The target was an alpha/beta hydrolase from Flavobacteriales, with this sequence: MILDYRGYGKSEDKISSKDQIFSDVESAYKELLKRYPENKIIILGYSVGSGLAAKLASMHHARLLILQAPYYSIEDEMSQKFSFLPKFLLKYNFETGKYLKTVKSPVVIFHGDKDEVINYNASLKLKNNFKKEDSLIVLKDQYHNGITDNLDYQNAMKVILDSDKK

The starting design was a 70-residue minibinder: SPDRPPVLRFRRSGGPSVILVILVVDDDEVVAFFLWVDDDGNVTIAEVGDDDDDLLDALSEFFDELEEAE

The predicted pose of the binder on its target:
Amino acid sequence: MILDYRGYGKSEDKISSKDQIFSDVESAYKELLKRYPENKIIILGYSVGSGLAAKLASMHHARLLILQAPYYSIEDEMSQKFSFLPKFLLKYNFETGKYLKTVKSPVVIFHGDKDEVINYNASLKLKNNFKKEDSLIVLKDQYHNGITDNLDYQNAMKVILDSDKK
Amino acid sequence: SPDRPPVLRFRRSGGPSVILVILVVDDDEVVAFFLWVDDDGNVTIAEVGDDDDDLLDALSEFFDELEEAE
């Protein structure tokens, strides 16, 4: 249904919906860059948005990329024995693991070890592509929903947001 | 305080949205920009000001609404 551009985008018949969504996100990000220095920007992606966040970060040099409950790629996630992600997402096949290979910014990943929607093994796969400054924070007893209410997450985020480190 | 009205909420009728948050850490303040795909397929962006509420509370409300909109 994301390709449901009824009455809109009538002149862009050859552009895939993945490329159109990213082009729009890129344009919005560039508008923010007119107002804010990029080294003050943190890109944050959650769940289905994690691949898009990683792709954006791979083409820019933000201060930090944060991924919450990410997948390794849409295709990889759908190949699991029991995927709970909507199958229409295959049209978009964001490849988070591939994008991380070119992200210059530090990456912090949060993932609950009881996540039944996107198993935290996806983040273990992503960890194989880490730089030295990247980190994975596994949230004990945390499910897919409610990551932002987790105390370990909140403590880590406060440190991240308070650091105007030199 | 935001200069513009509140963020449009993504609804299940448009299917799962691609959710992206941009945080800008400027001096002692953090401003959040939420991005989603609207029903027309356009990426929409809205600023959420830091009004005395913790940014973590704002993120929590936003993601909780998304998680419930299945």

All the structures described here were computed, and every binding outcome was predicted from those models rather than measured.

The first variant was D52K/E70Q. Neither D52, in the binder's helix, nor E70, at its tail, had a steady contact with the target. The modelled interface improved, and this variant became the incumbent, the design on which further mutations were built. K52 lay against target L161, hydrogen-bonded to its backbone and formed a salt bridge with target D162, while Q70 stayed free. That made the lysine the likelier contributor, although the mutations arrived together.

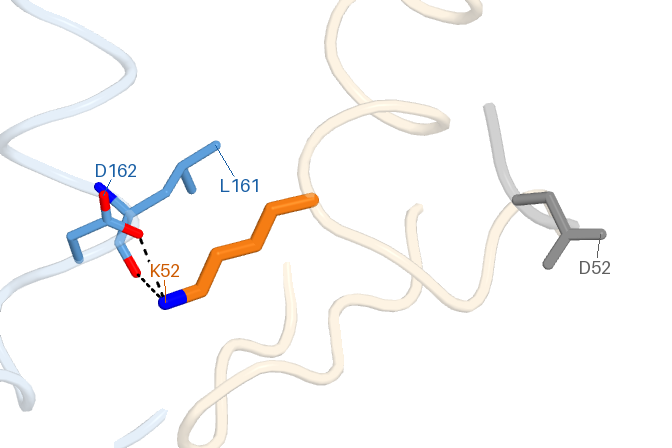
D52K beside target L161 and D162, with the old binder laid onto the new pose, the old side chain gray, the new one orange and target residues blue. Each close-up shows one of several predicted models, with close polar atoms joined by dashes; the description keeps to bonds found in a majority of the models.

Next came D27L, at a binder loop aspartate with no lasting target partner. This mutation was expected to reduce affinity. The leucine only grazed target D164 and K165, so it probably left a greasy side chain exposed among charged groups.

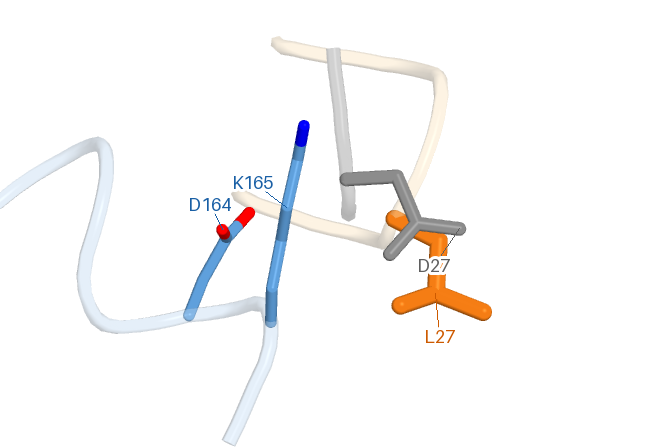
D27L with target D164 and K165.

K52N replaced the lysine that engaged target L161 and D162. The modelled interface deteriorated. Asparagine held neither partner, suggesting that lysine's reach, its charge or both mattered here.

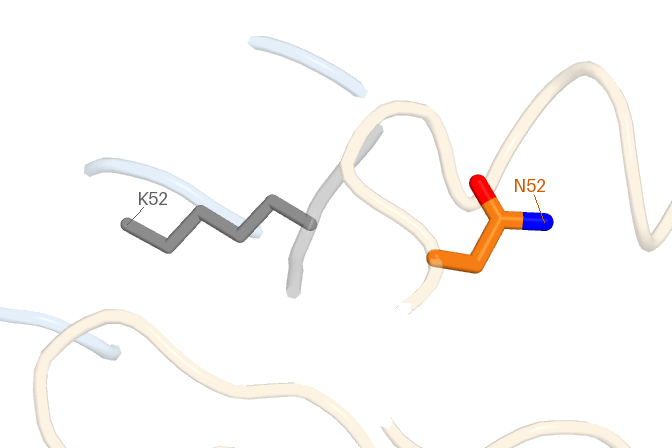
K52N, with the old binder laid onto the new pose and no target residue near enough to draw.

In L23D/D28Y, one mutation fell on the binder's first strand, where L23 paired backbone to backbone with target I42 and rested against it. The other replaced a loop aspartate that brushed target K165. Predicted affinity fell sharply. The variant could not be placed reliably on the target, leaving no new contacts to interpret. A charge forced against hydrophobic I42 was a plausible cause, but the tyrosine could not be cleared of blame.

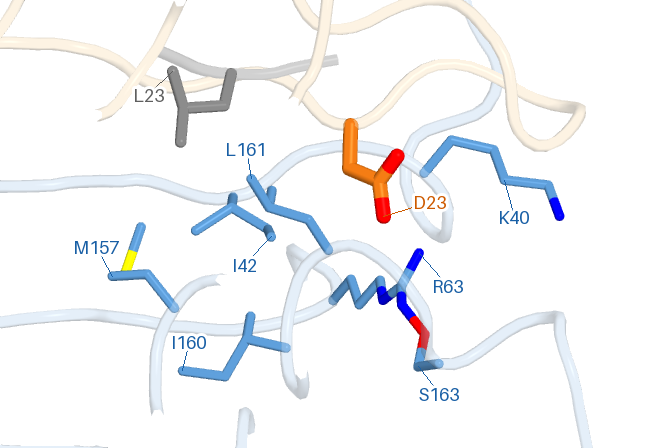
L23D laid onto the earlier design's pose, with target residues including I42, M157 and L161.

L59E changed a helix leucine that lightly touched target T148, Y153 and M157. The modelled interface deteriorated, even though the glutamate settled against T148 and Y153 and hydrogen-bonded to the tyrosine. The cost of partly burying a charge may have outweighed that bond. Nearby, binder L55 also lost its contact with target L161.

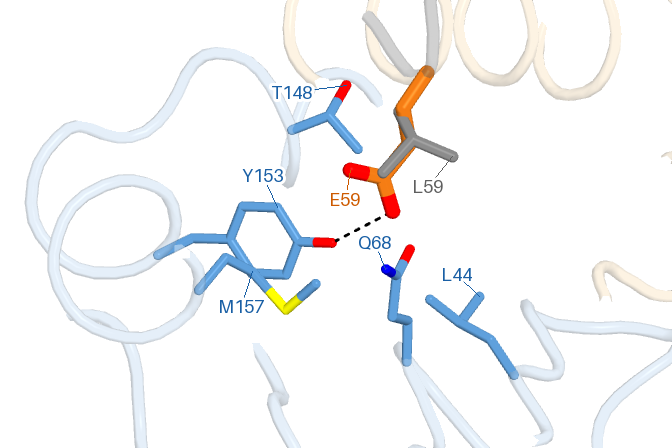
L59E among target L44, Q68, T148, Y153 and M157.

V25Y/K52W put aromatic rings in place of a strand valine, whose backbone bonded to target K40, and the lysine beside target L161 and D162. Together they were expected to reduce affinity. Y25 kept the backbone bond and reached target D164 and K165, while W52 spread over target K158, L161, D162 and K165. The added surface perhaps failed to repay the loss of lysine's hydrogen bond and salt bridge, though either ring could have been responsible.

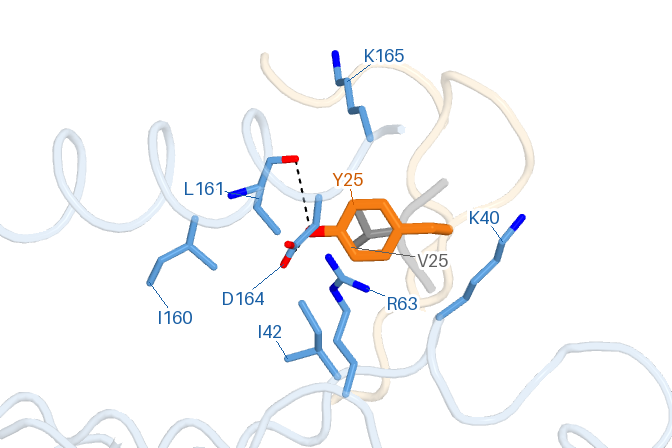
V25Y with target residues including K40, D164 and K165.

F63V shrank a helix phenylalanine that sat against target L44, Y46 and T148. The result was a poorer modelled interface. Valine retained only Y46, presumably because it was too short to span the patch that the ring had covered.

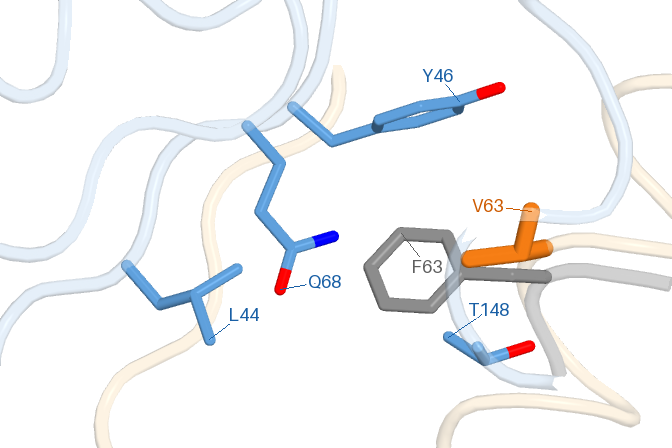
F63V with target L44, Y46, Q68 and T148.

F63Y added a hydroxyl to that same ring between target L44, Y46 and T148. Predicted affinity was essentially unchanged, and the incumbent kept its phenylalanine. Tyrosine held Y46 and T148, gave up L44 and hydrogen-bonded to target Q68. Set beside the valine result, this suggested that the site favored a large ring and could accommodate a polar tip.

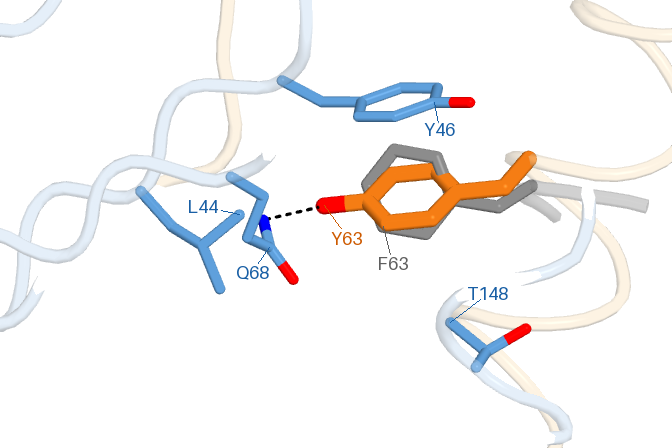
F63Y with target L44, Y46, Q68 and T148.

F33Y/G41L altered the binder's second and third strands. F33 had leaned on target L32 and Y36, whereas G41 had no regular partner. The modelled interface held about level, so neither mutation was kept. Y33 preserved its contacts and added a hydrogen bond to Y36, and L41 reached target I21 and F88. The contacts did not explain why these additions brought no gain.

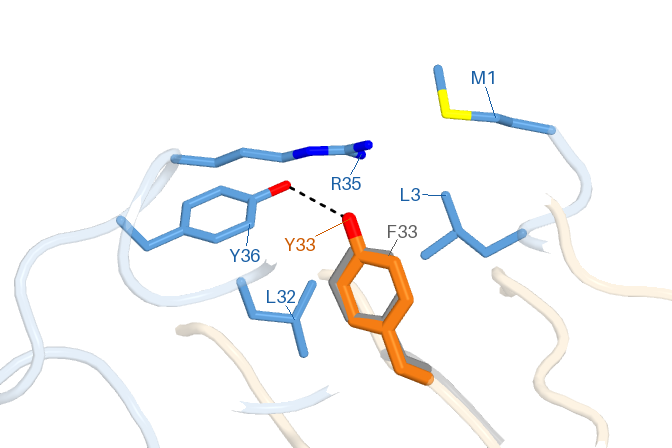
F33Y with target M1, L3, L32, R35 and Y36.

E67H replaced a glutamate near the end of the helix that contacted target Y46 and N145 and hydrogen-bonded to Y46 and the G146 backbone. Expected affinity hardly moved, and the incumbent stood. Histidine kept only the contact with N145. The glutamate's bonds may have been worth little overall, as often happens where water competes for the same groups.

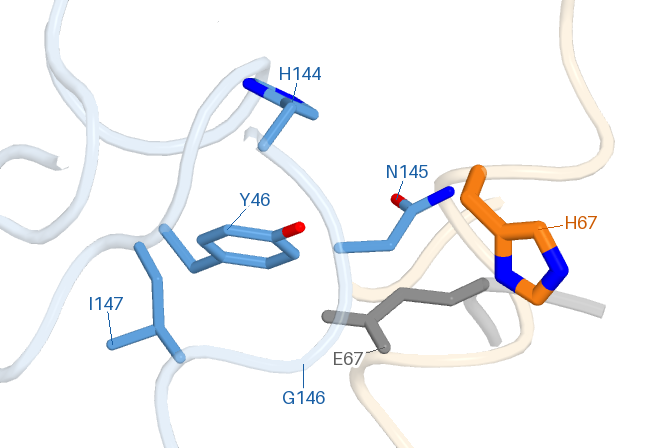
E67H beside target Y46 and the stretch from H144 to I147.

With L59N, a neutral polar residue took the place of the leucine that skimmed target T148, Y153 and M157. The modelled interface deteriorated. Asparagine retained just a faint touch on T148, and binder L55 again lost target L161. Since both a charged and a neutral polar residue had fared poorly, leucine's hydrophobic character probably counted for more than its light contacts implied.

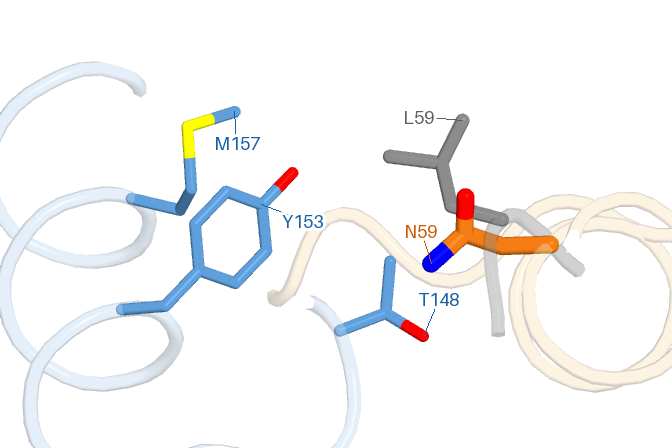
L59N with target T148, Y153 and M157.

L23A/K52P changed both the strand leucine lying on target I42 and the helix lysine engaging target L161 and D162. The pair was expected to reduce affinity. A23 kept the backbone hydrogen bond but lost the packing against I42, and P52 made no stable contact. Either loss could have accounted for the result, and proline may also have disturbed the helix.

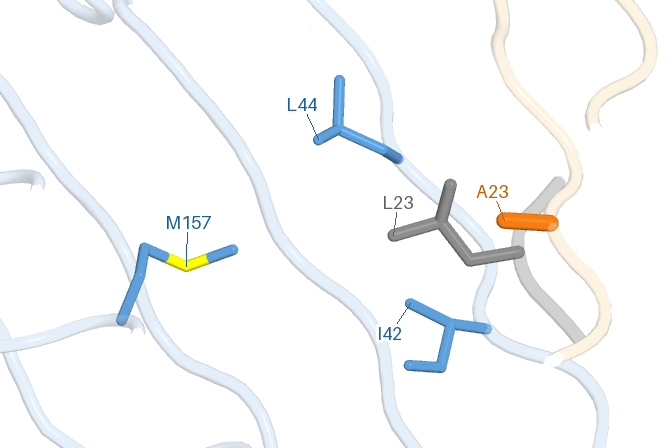
L23A with target I42, L44 and M157.

D38E/E47V involved acidic strand residues with only glancing contacts, D38 with target F88 and E47 with target M1 and R35. Here the modelled interface deteriorated. Neither replacement held on to the target. Elsewhere, binder I19 gained a backbone bond to target Y46 while binder F63 lost target L44, so the contacts offered no single explanation.

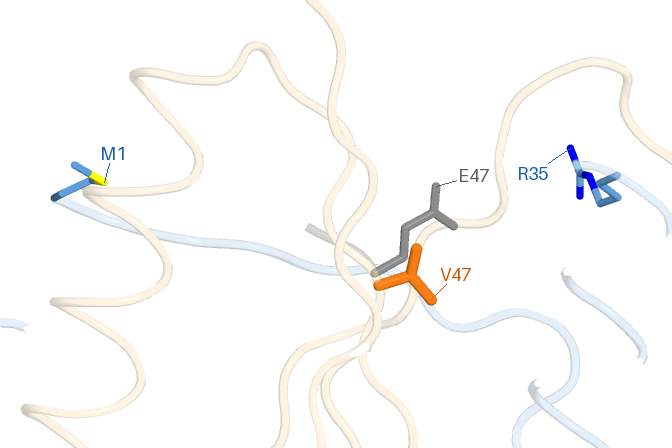
E47V with target M1 and R35.

In V21A/L55E, the old strand valine had touched target L44 and paired with its backbone, and the old helix leucine had rested on target L161. A reduction in affinity was predicted. A21 preserved both kinds of interaction with L44, but E55 let go of L161. That pointed toward a poor match between glutamate and a hydrophobic neighbor, without excluding a cost from the smaller alanine.

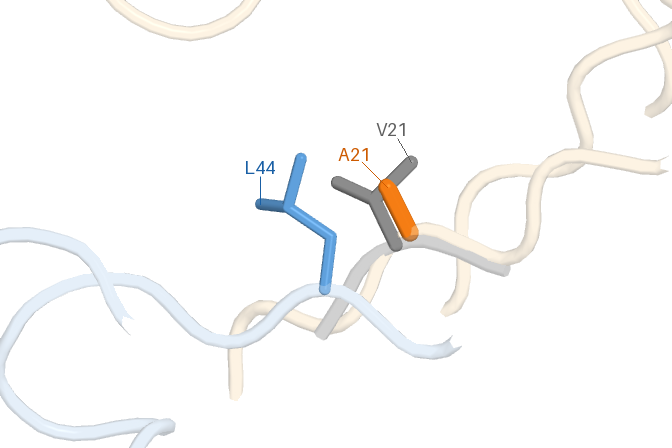
V21A against target L44.

L20F/L35I exchanged strand leucines for other hydrophobic residues. L20 had sat against target A53, and L35 had just reached target A28. The modelled interface deteriorated. F20 contacted target V25, L52, A53 and L56, while I35 brushed target V25. The ring may have crowded this helical surface despite its suitable chemistry, but its effect could not be separated from the isoleucine's.

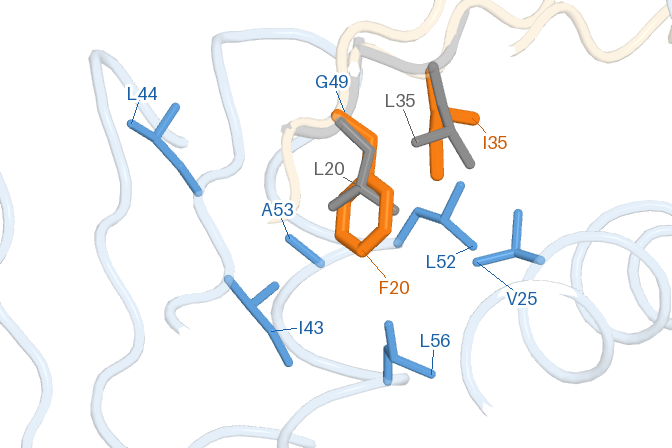
L20F/L35I with target residues including V25, L52, A53 and L56.

L55V shortened the helix leucine that rested on target L161. This mutation was expected to enhance affinity, and the variant became the incumbent. Valine itself only grazed L161, while binder V30 regained a contact with that residue and binder S17 lost target P86 and F88. A smaller hydrophobic side chain may have let its neighbors settle around L161, although the contacts did not establish the cause.

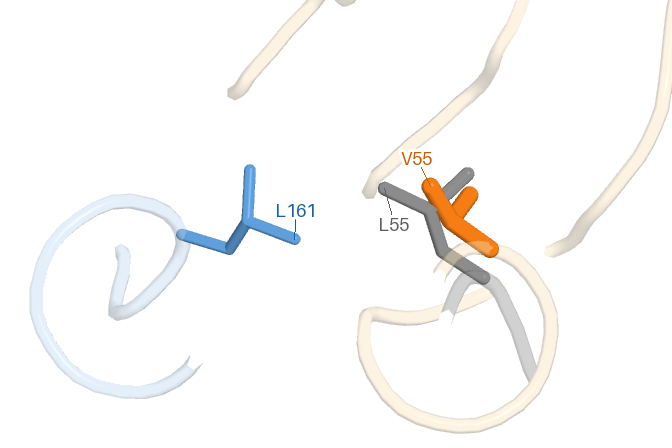
L55V beside target L161.

On that new background came L20V/D50E. Binder L20 now lay against target L52, and the loop residue D50 had no consistent contact. The modelled interface was about as good as before, and the mutations were not carried forward. V20 touched target L52 and A53 while E50 stayed free, suggesting that a compact hydrophobic residue sufficed at position 20.

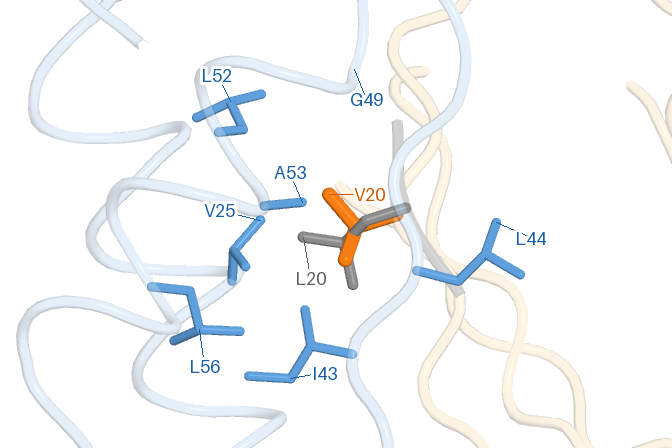
L20V with target residues including G49, L52, A53 and L56.

V25H/E67H introduced histidines into the first strand and the helix. Binder V25 had bonded to the backbone of target K40 and nestled against L161 and S163, while binder E67 had engaged target Y46, N145 and G146. The modelled interface deteriorated severely. The binder shifted, and its E47 lost a salt bridge with target R35. H25 kept the valine's contacts and added hydrogen bonds to target R63 and the backbones of L161 and S163, while H67 bonded to target N145. Because E67H alone had been tolerated, suspicion fell on a bulkier, polar residue at position 25, though that earlier test had used a different incumbent.

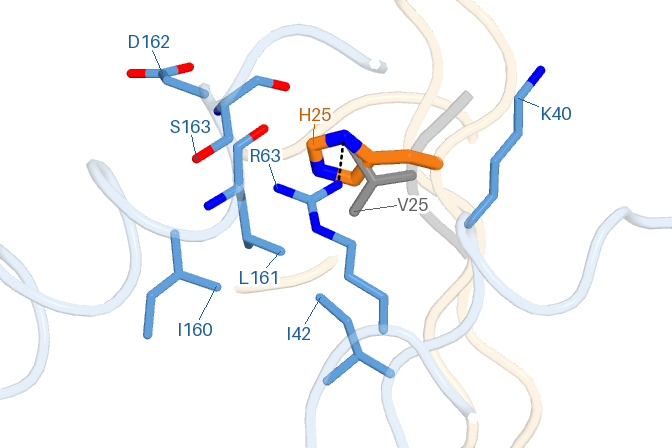
V25H with target residues including K40, R63, L161 and S163.

D64R reversed the charge of a helix aspartate that sat close to another negative charge, target D149. No appreciable change in affinity was predicted, and the incumbent remained. Arginine did form a salt bridge with D149, but water may have screened the site enough that neither repulsion nor attraction counted for much.

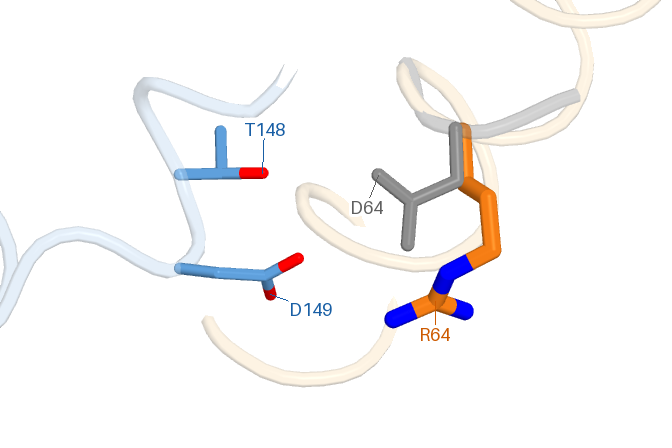
D64R with target T148 and D149.

The best design overall therefore carried D52K/L55V/E70Q. Its interface was modelled with confidence and was greatly improved over the start. Its sequence was: SPDRPPVLRFRRSGGPSVILVILVVDDDEVVAFFLWVDDDGNVTIAEVGDDKDDVLDALSEFFDELEEAQ

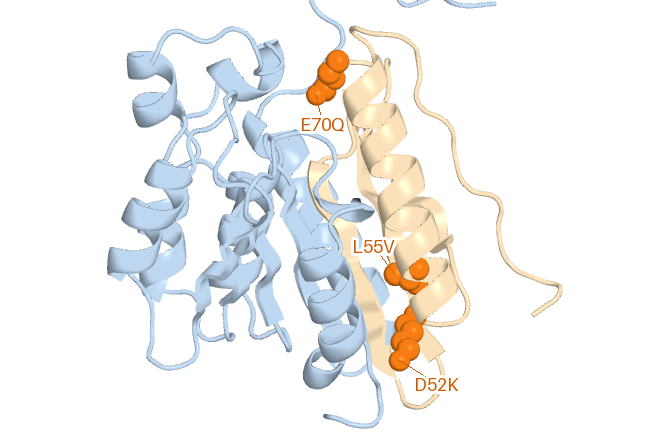
The whole final complex, with the target pale blue, the binder pale orange and the side chains that differ from the start as orange spheres.

So what did this target want? The predictions favored a binder strand whose positions 21, 23 and 25 paired with the backbones of target L44, I42 and K40. That strand carried aliphatic side chains: leucine or valine at 20, valine at 21 and 25, leucine at 23, and isoleucine at 22 against target Y29, L32 and I43. On the next strand, phenylalanine or tyrosine at 33 covered target L32 and Y36.

Along the binder's helix, the predictions favored an aromatic ring at 63 against target Y46 and T148, leucine at 59, a small hydrophobic residue at 55 and lysine at 52. That lysine still lay against target L161 in the final model, although its salt bridge was no longer evident. Binder L56, never varied, covered target M157, K158 and L161, while positions 64 and 67 each tolerated a different polar residue.

The models argued against polar residues at binder position 59, a small side chain at 63 and leucine in the loop at 27. Less certainly, because the mutations came in pairs, they disfavored acidic residues at 23 and 55 and bulky rings at 20 and 25. Extra contacts and hydrogen bonds often brought no predicted benefit, and the favored design kept its strand pairing and hydrophobic side chains sized to the available space.